Engineer: The surface our minibinder covers is a patch of helices and loops on a nucleotide-binding universal stress UspA family protein from Desulfosalsimonas propionicica.

The target sequence is: MDNNILIAMDDSDGARRALSLAAEIFDKTARVLLFSVAPDYSRLCEYNSPGLTPTFQRERSAFCALENQKKALLEAALKEGRRELLDAGFDLNRIETEVHTLEKGVARDIIKTADSGFDVVVMGKRGISASSAFLLGSVSQKVLGGAKKASVFVVS

The starting binder is: MSEKERERARLIKAMVEVFRKHGVPVDEEELRSLSDEELDEKFAKLAEKLHEINPEMMRKLIND

Co-folded model of the target and the binder:
């Protein structure tokens, strides 16, 4: 009996702790998707209007760079997480990774993916931008409240 | 409506879509009411809110 596990990851320490705990406590026969949501700045990044504002011209290049760098950081985090699962004994053929381009919202995209066939969503209590150790981050709070089919496992 | 006005309208639409999609509230009518210089300054402030980390920290990550 195989469990389908979604591990929602950003490049935060909380996400790494969540993955480490999941690797320790879940059955090694589980199928795992390591799932990240990347920003989508394409409407601004690809916009080319030579006559508008000097700040936009400069910031357009920065948006392209930021999107690419965030995607690279997420890809590296997923690759490291895949390696950790392999070292823990999970099956190579049962680990998938996905850097998902933001569609409706970070939490909404996680919920939609989780409810499409996963038994459990694993996530950190807080993401990279959260300022208080005692509060749920906005993404984890929304996933916890909004997931309908998957159980949500929030790791401190 | 002039081509410049159409380009400005398209830019404002793109700003609204991108910023709202990433959770940054934006008032489209406010943007439309701004001068080009004011829109420029507003864009810079909105862009700062969109970053998960400040621009200086992001430059360090890029230069790693």
């Amino acid at each position: 009996m195989d469990n389908n596990i979604l591990i929602a990851m950003d490049d935060s320490d909380g996400a790494r702790r969540a993955l480490s705990l999941a690797a320790e406590i879940f059955d090694k026969t589980a199928r795992v998707l390591l799932f990240s949501v990347a920003p989508d700045y394409s409407r601004l990044c690809e916009y080319n209007s030579p006559g508008l504002t000097p700040t936009f011209q400069r910031e357009r290049s920065a948006f392209c760079a930021l999107e690419n760098q965030k995607k690279a950081l997420l890809e590296a985090a997923l690759k490291e997480g895949r390696r950790e699962l392999l070292d823990a004994g999970f099956d190579l053929n049962r680990i998938e990774t996905e850097v998902h381009t933001l569609e409706k919202g970070v939490a909404r995209d996680i919920i939609k993916t989780a409810d499409s066939g996963f038994d459990v969503v694993v996530m950190g209590k807080r993401g990279i931008s959260a300022s208080s150790a005692f509060l749920l981050g906005s993404v984890s709070q929304k996933v916890l409240g909004g997931a309908k089919k998957a159980s949500v496992f929030v790791v401190s | 409506m002039s081509e410049k006005e159409r380009e400005r309208a398209r830019l404002i639409k793109a700003m609204v879509e991108v910023f709202r999609k990433h959770g940054v509230p934006v008032d489209e009518e406010e943007l439309r009411s701004l001068s080009d210089e004011e829109l420029d300054e507003k864009f810079a402030k909105l862009a700062e809110k969109l970053h998960e980390i400040n621009p200086e920290m992001m430059r360090k990550l890029i230069n790693d």

Analyst: Every structure and binding outcome here is computed, not measured. The binder's first and third helices cover the target's Y41, L44, F56 and F63. Binder E17 and K21 form salt bridges with target R43 and D40, respectively.

Engineer: What does E7F+L11K+D36P+L50F do?

Analyst: It is predicted to bind far more weakly, with no reliable pose. Binder L11 originally rests against target Y47 and F56, so lysine may put a charge in a greasy spot, though any of the replacements could be responsible.

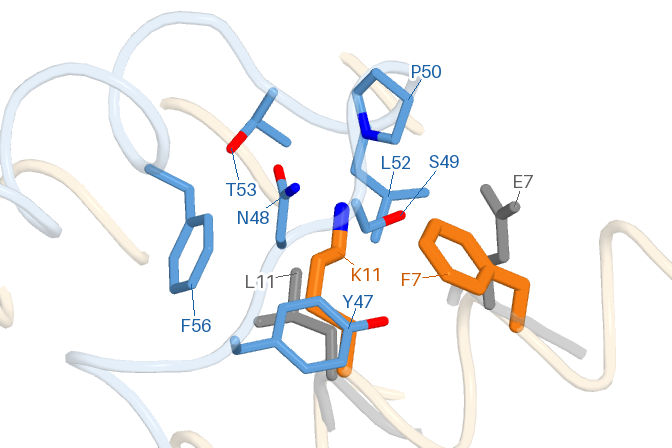
L11K and E7F on the earlier pose near target Y47 and F56, with old side chains gray, new ones orange and target residues blue. Each close-up shows one of several predicted models, with close polar atoms joined by dashes; the text follows the consensus of the predictions, so the two can differ.

Engineer: And R8I+V18I+K21R+D40N?

Analyst: This is expected to reduce affinity sharply, and its placement is uncertain. Binder V18 starts out nestled among target Y41, R43 and L44. Isoleucine might crowd that space, but nothing isolates its effect.

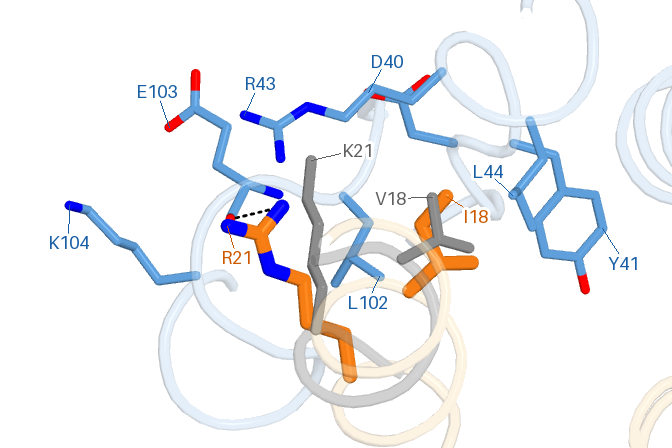
V18I and K21R near target D40, Y41, R43, L44 and L102.

Engineer: What about L11T+E17K+F19W+D40E?

Analyst: It is expected to be a much weaker binder, again without a dependable pose. E17K puts a positive charge where the binder pairs with target R43, and F19W enlarges a ring touching target F63. Repulsion and crowding are both plausible.

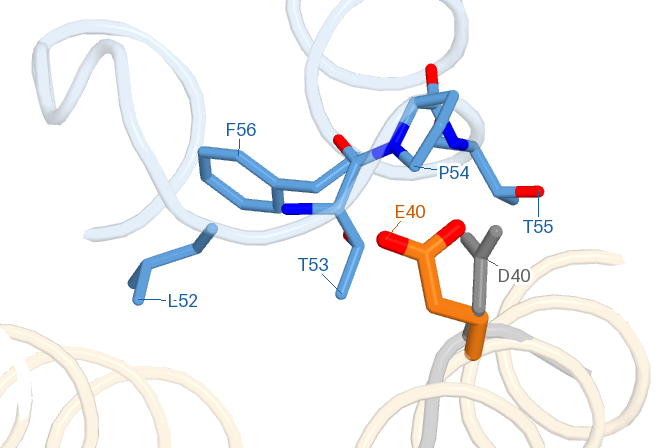
D40E on the earlier pose near target T53, T55 and F56.

Engineer: How does L50M+L61Q fare?

Analyst: Predicted binding is about unchanged, so the starting design stays. The pose shifts, but methionine, also hydrophobic, keeps leucine's contacts with target Y41 and F63. Binder position 61 loses only a faint touch on target Q69 and L73.

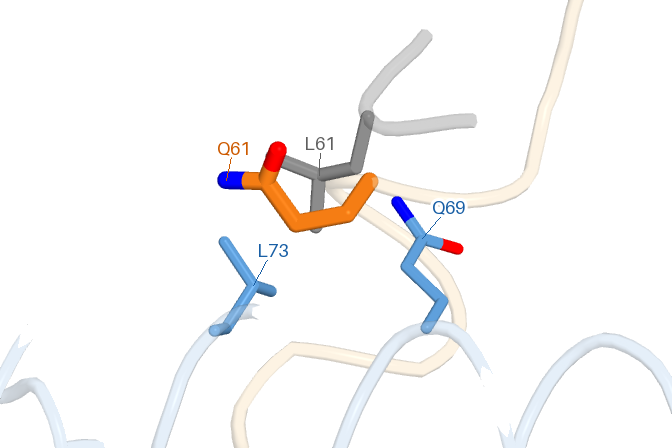
L61Q near target Q69 and L73.

Engineer: And E7N+L50K?

Analyst: That is predicted to diminish binding greatly, leaving no trustworthy pose. Binder E7 originally makes a backbone hydrogen bond to target Y47. L50K may matter more, since it puts a charge against target Y41 and F63, where methionine is tolerated.

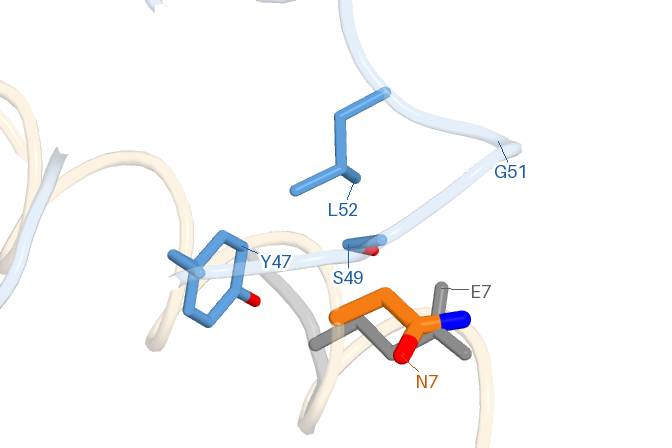
E7N on the earlier pose near target Y47, S49 and G51.

Engineer: What happens with K4H+E7R+R8Y+F43L?

Analyst: Expected affinity is similar, and the variant is not kept. It docks differently: binder R7 and Y8 touch target L66 and hydrogen-bond to Q69 and K70, respectively. Binder L43 meets target Y41, whereas phenylalanine contacts L44, F56, E59 and F63. The new arrangement may offset what is lost.

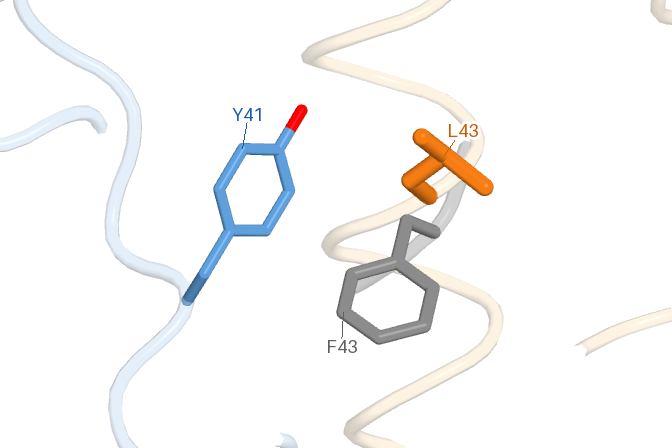
F43L near target Y41, with the old binder laid onto the new pose.

Engineer: And E7Y+D40T+H51R+M58Q?

Analyst: It is predicted to bind about as tightly, so we keep the start. The pose shifts, none of the new side chains holds a steady contact, and binder K21 loses its salt bridge and its contacts with target L102 and E103. The contacts don't explain why these losses cost so little.

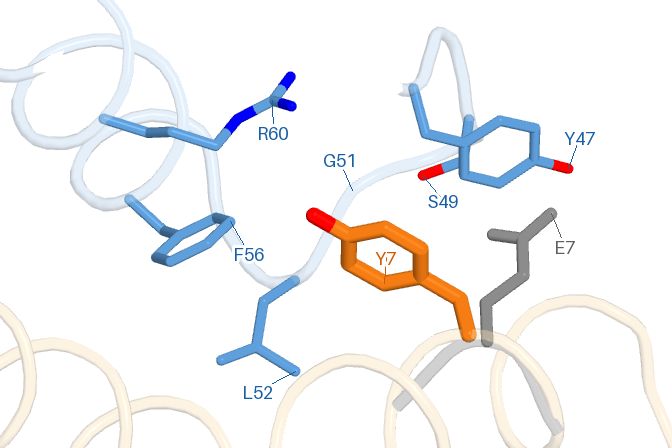
E7Y near target Y47, S49 and G51, with the old binder laid onto the new pose.

Engineer: What does N54W+P55G do?

Analyst: It is predicted to bind far more tightly and becomes the best design so far. Neither original residue has a steady target contact. Now binder W54 lies against target V37, A38, P39, L102 and V106, and its backbone hydrogen-bonds to K70. Binder G55 only grazes target K70, I128 and S129. The large ring probably fills an unused hydrophobic pocket, and glycine may let the backbone adjust, but their contributions aren't separated.

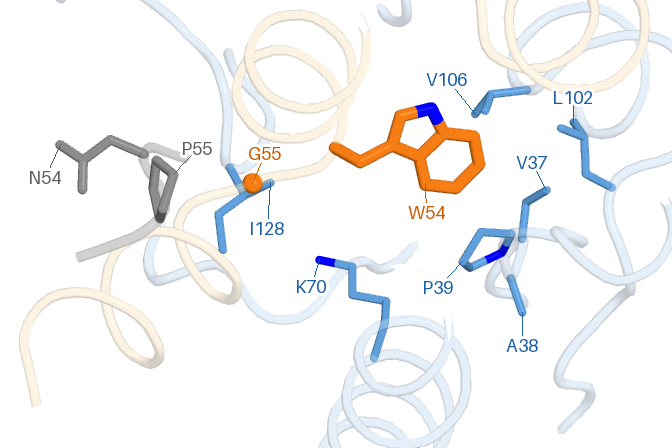
N54W and P55G near target V37, P39, K70, L102 and V106, with the old binder laid onto the new pose.

Engineer: On that design, what about E7Q+K13I+E17W+E56Q?

Analyst: Expected affinity drops steeply, and the pose becomes unreliable. Binder E7, K13 and E56 only brush the target beforehand, whereas E17 pairs with target R43. Losing that salt bridge is a reasonable suspect, consistent with the variant containing E17K.

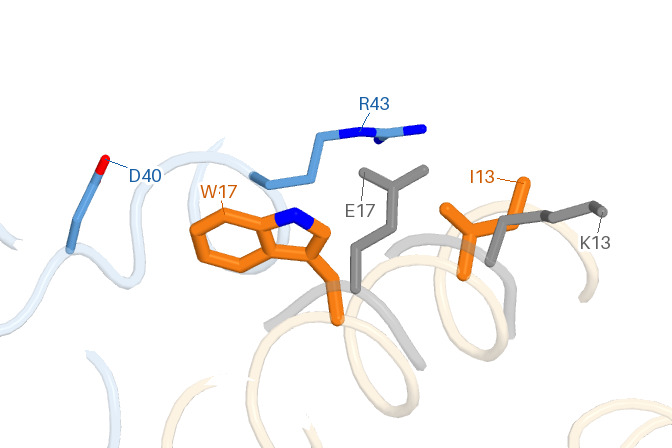
E17W and K13I on the earlier pose near target D40 and R43.

Engineer: And L61F alone?

Analyst: It leaves predicted binding about the same and is not adopted. Leucine touches target L66, while phenylalanine finds no steady partner, suggesting that this contact contributes little.

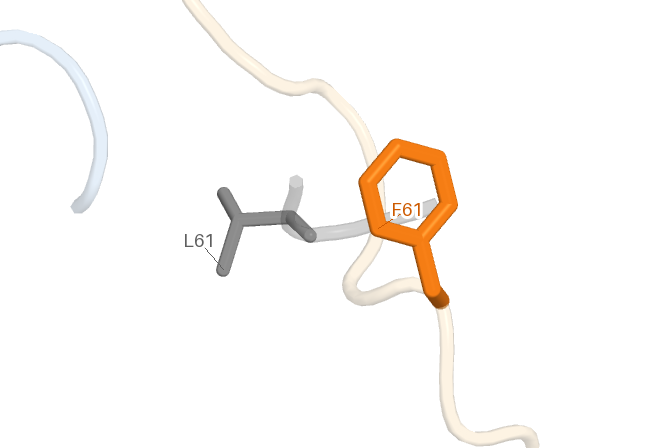
L61F with the old binder laid onto the new pose and no target residue close enough to draw.

Engineer: How about G55E+M57A?

Analyst: This is expected to be a far weaker binder, with no convincing pose. Alanine removes most of the side chain that lies against target Q69 and L73. Glutamate adds bulk and charge in the binder's loop beside W54. Either could unsettle that region.

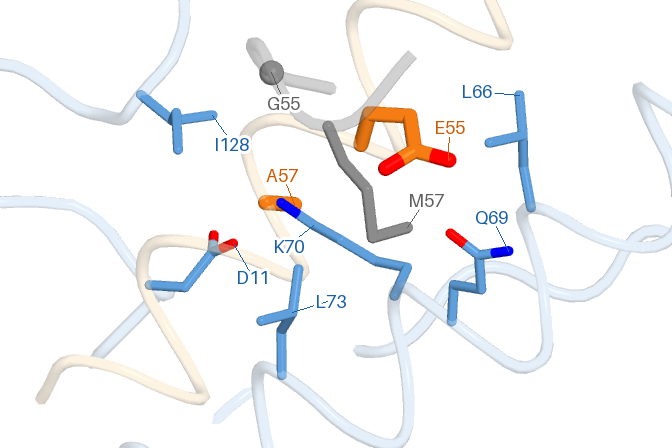
M57A and G55E on the earlier pose near target Q69, K70, L73 and I128.

Engineer: What about L11V+D40T+L61F+N63S?

Analyst: It is expected to enhance affinity and becomes the best design so far. Binder V11 keeps target F56 but releases L52. Binder T40 still touches target T55 and F56, giving up a hydrogen bond to T53 but removing a negative charge near E59. Binder F61 and S63 have no steady contacts.

As the pose shifts, binder M15 gains target L44 and F56, V18 gains target F63, and R10 loses target Y47. Closer packing and less repulsion could explain the gain, though D40T brings no net benefit in its earlier combination.

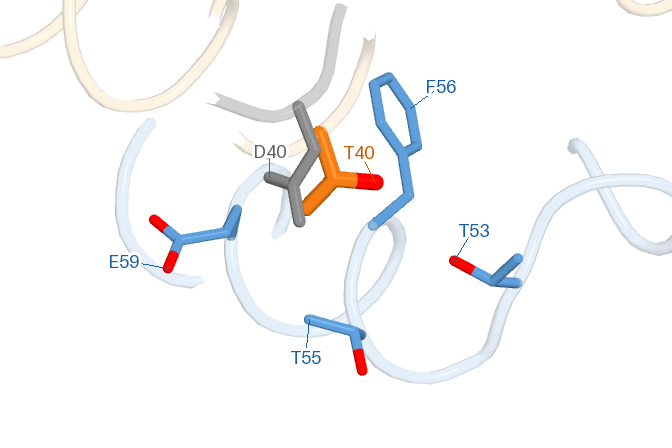
D40T near target T53, T55, F56 and E59.

Engineer: And K4R+F43Q+A47Q+K60E?

Analyst: That is predicted to diminish binding substantially. Binder F43 spans target L44, F56, E59, R60 and F63, but glutamine keeps only F56. Binder Q47 still meets target F63, while M15 loses target L44 and D36 loses target T53. A polar side chain probably suits this hydrophobic center poorly, although F43Q is not tested alone.

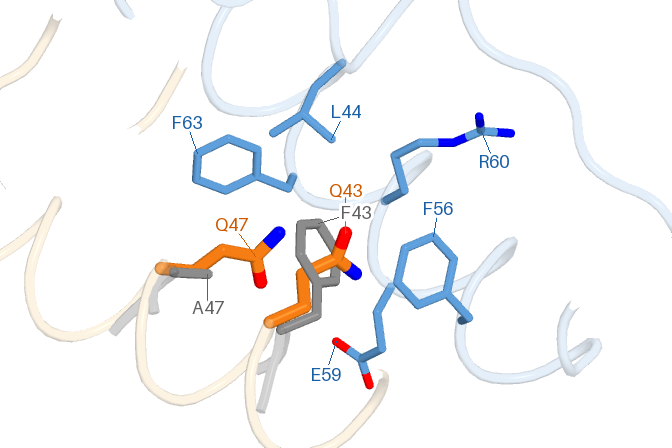
F43Q and A47Q near target L44, F56, E59, R60 and F63.

Engineer: What does E7N do by itself?

Analyst: Predicted affinity holds about level, and E7 stays. Its hydrogen bond to the backbone of target G51 gives way to glancing contacts with S49, P50 and G51. This supports suspecting L50K in the earlier pair, although the surrounding design differs.

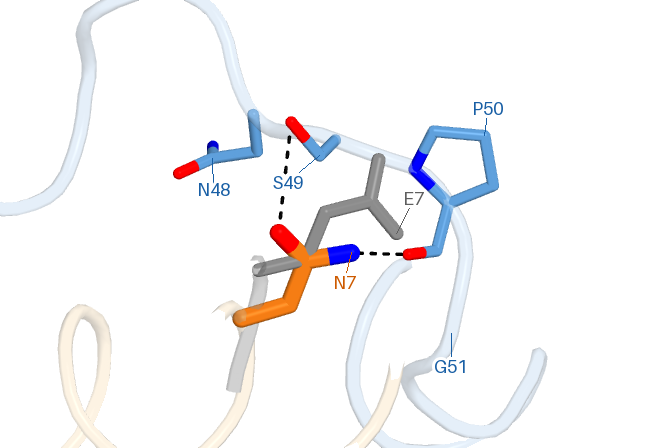
E7N near target S49, P50 and G51.

Engineer: And K21M+R59N+F61Y+I62L?

Analyst: It is expected to bind comparably and is not carried forward. Binder M21 keeps target L102 but loses E103, the salt bridge to D40 and the hydrogen bond to L102's backbone. Binder Y61 just skims target D11, and N59 and L62 make no steady contact. The lysine's polar bonds again look dispensable.

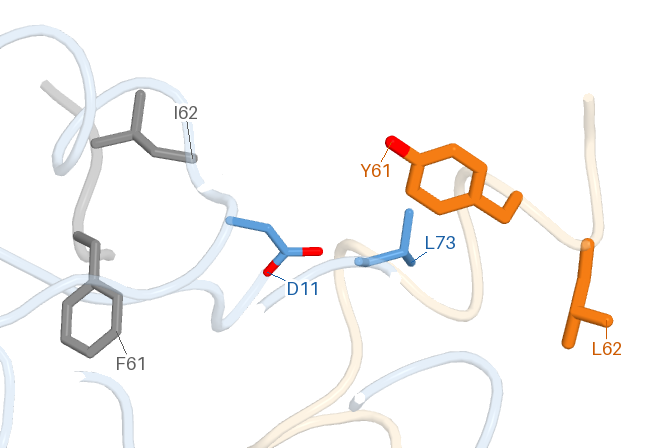
F61Y and I62L near target D11 and L73, with the old binder laid onto the new pose.

Engineer: What about E56I?

Analyst: It is predicted to boost binding and is kept. Glutamate has no steady target contact here, whereas isoleucine rests against target L66 and K70. It likely extends the hydrophobic contact beside binder W54, since lysine's long stem offers nonpolar surface too.

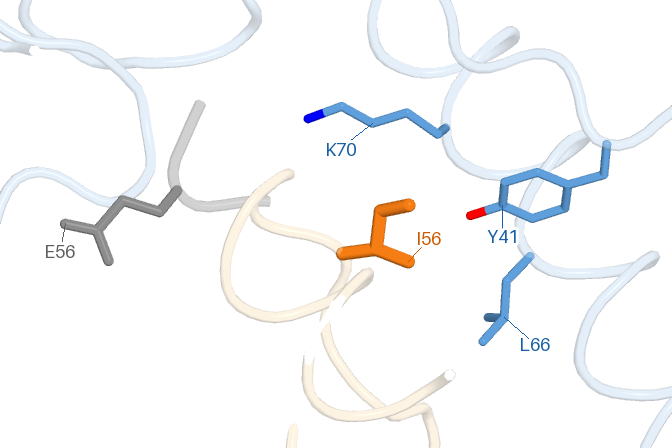
E56I near target Y41, L66 and K70, with the old binder laid onto the new pose.

Engineer: Which design comes out best overall?

Analyst: That one, carrying L11V+D40T+N54W+P55G+E56I+L61F+N63S. It is predicted to bind far more tightly than the start, with a confidently modelled interface.

Its sequence is: MSEKERERARVIKAMVEVFRKHGVPVDEEELRSLSDEELTEKFAKLAEKLHEIWGIMMRKFISD

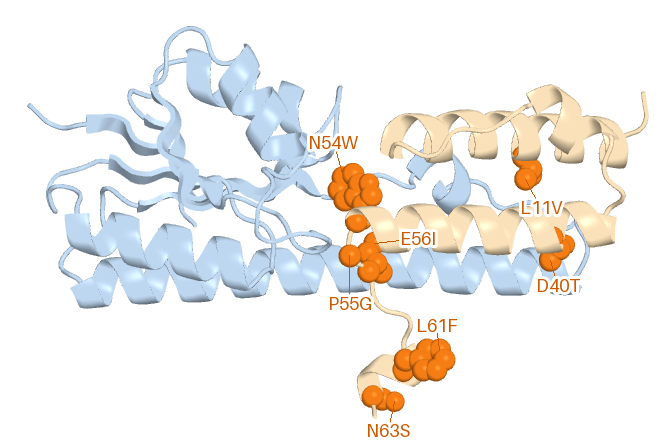
The whole final complex, with the target pale blue, the binder pale orange and side chains that differ from the start as orange spheres.

Engineer: So what does this target want from a binder?

Analyst: The predictions favor a hydrophobic core over target Y41, L44, F56 and F63, supplied by binder V11, M15, V18, F19, F43 and leucine or methionine at 50. They favor extending it with tryptophan at 54, paired with glycine at 55, toward target V37, P39, L102 and V106, and with isoleucine at 56 against target L66 and K70. Around the edge, they favor glutamate at binder 17 facing target R43, and possibly a neutral residue at 40 near target E59. Binder positions 7, 21 and 61 look more forgiving.

The predictions argue against lysine at binder 11 or 50, glutamine at 43, losing the acid at 17, and G55E+M57A, though each warning comes from combined replacements.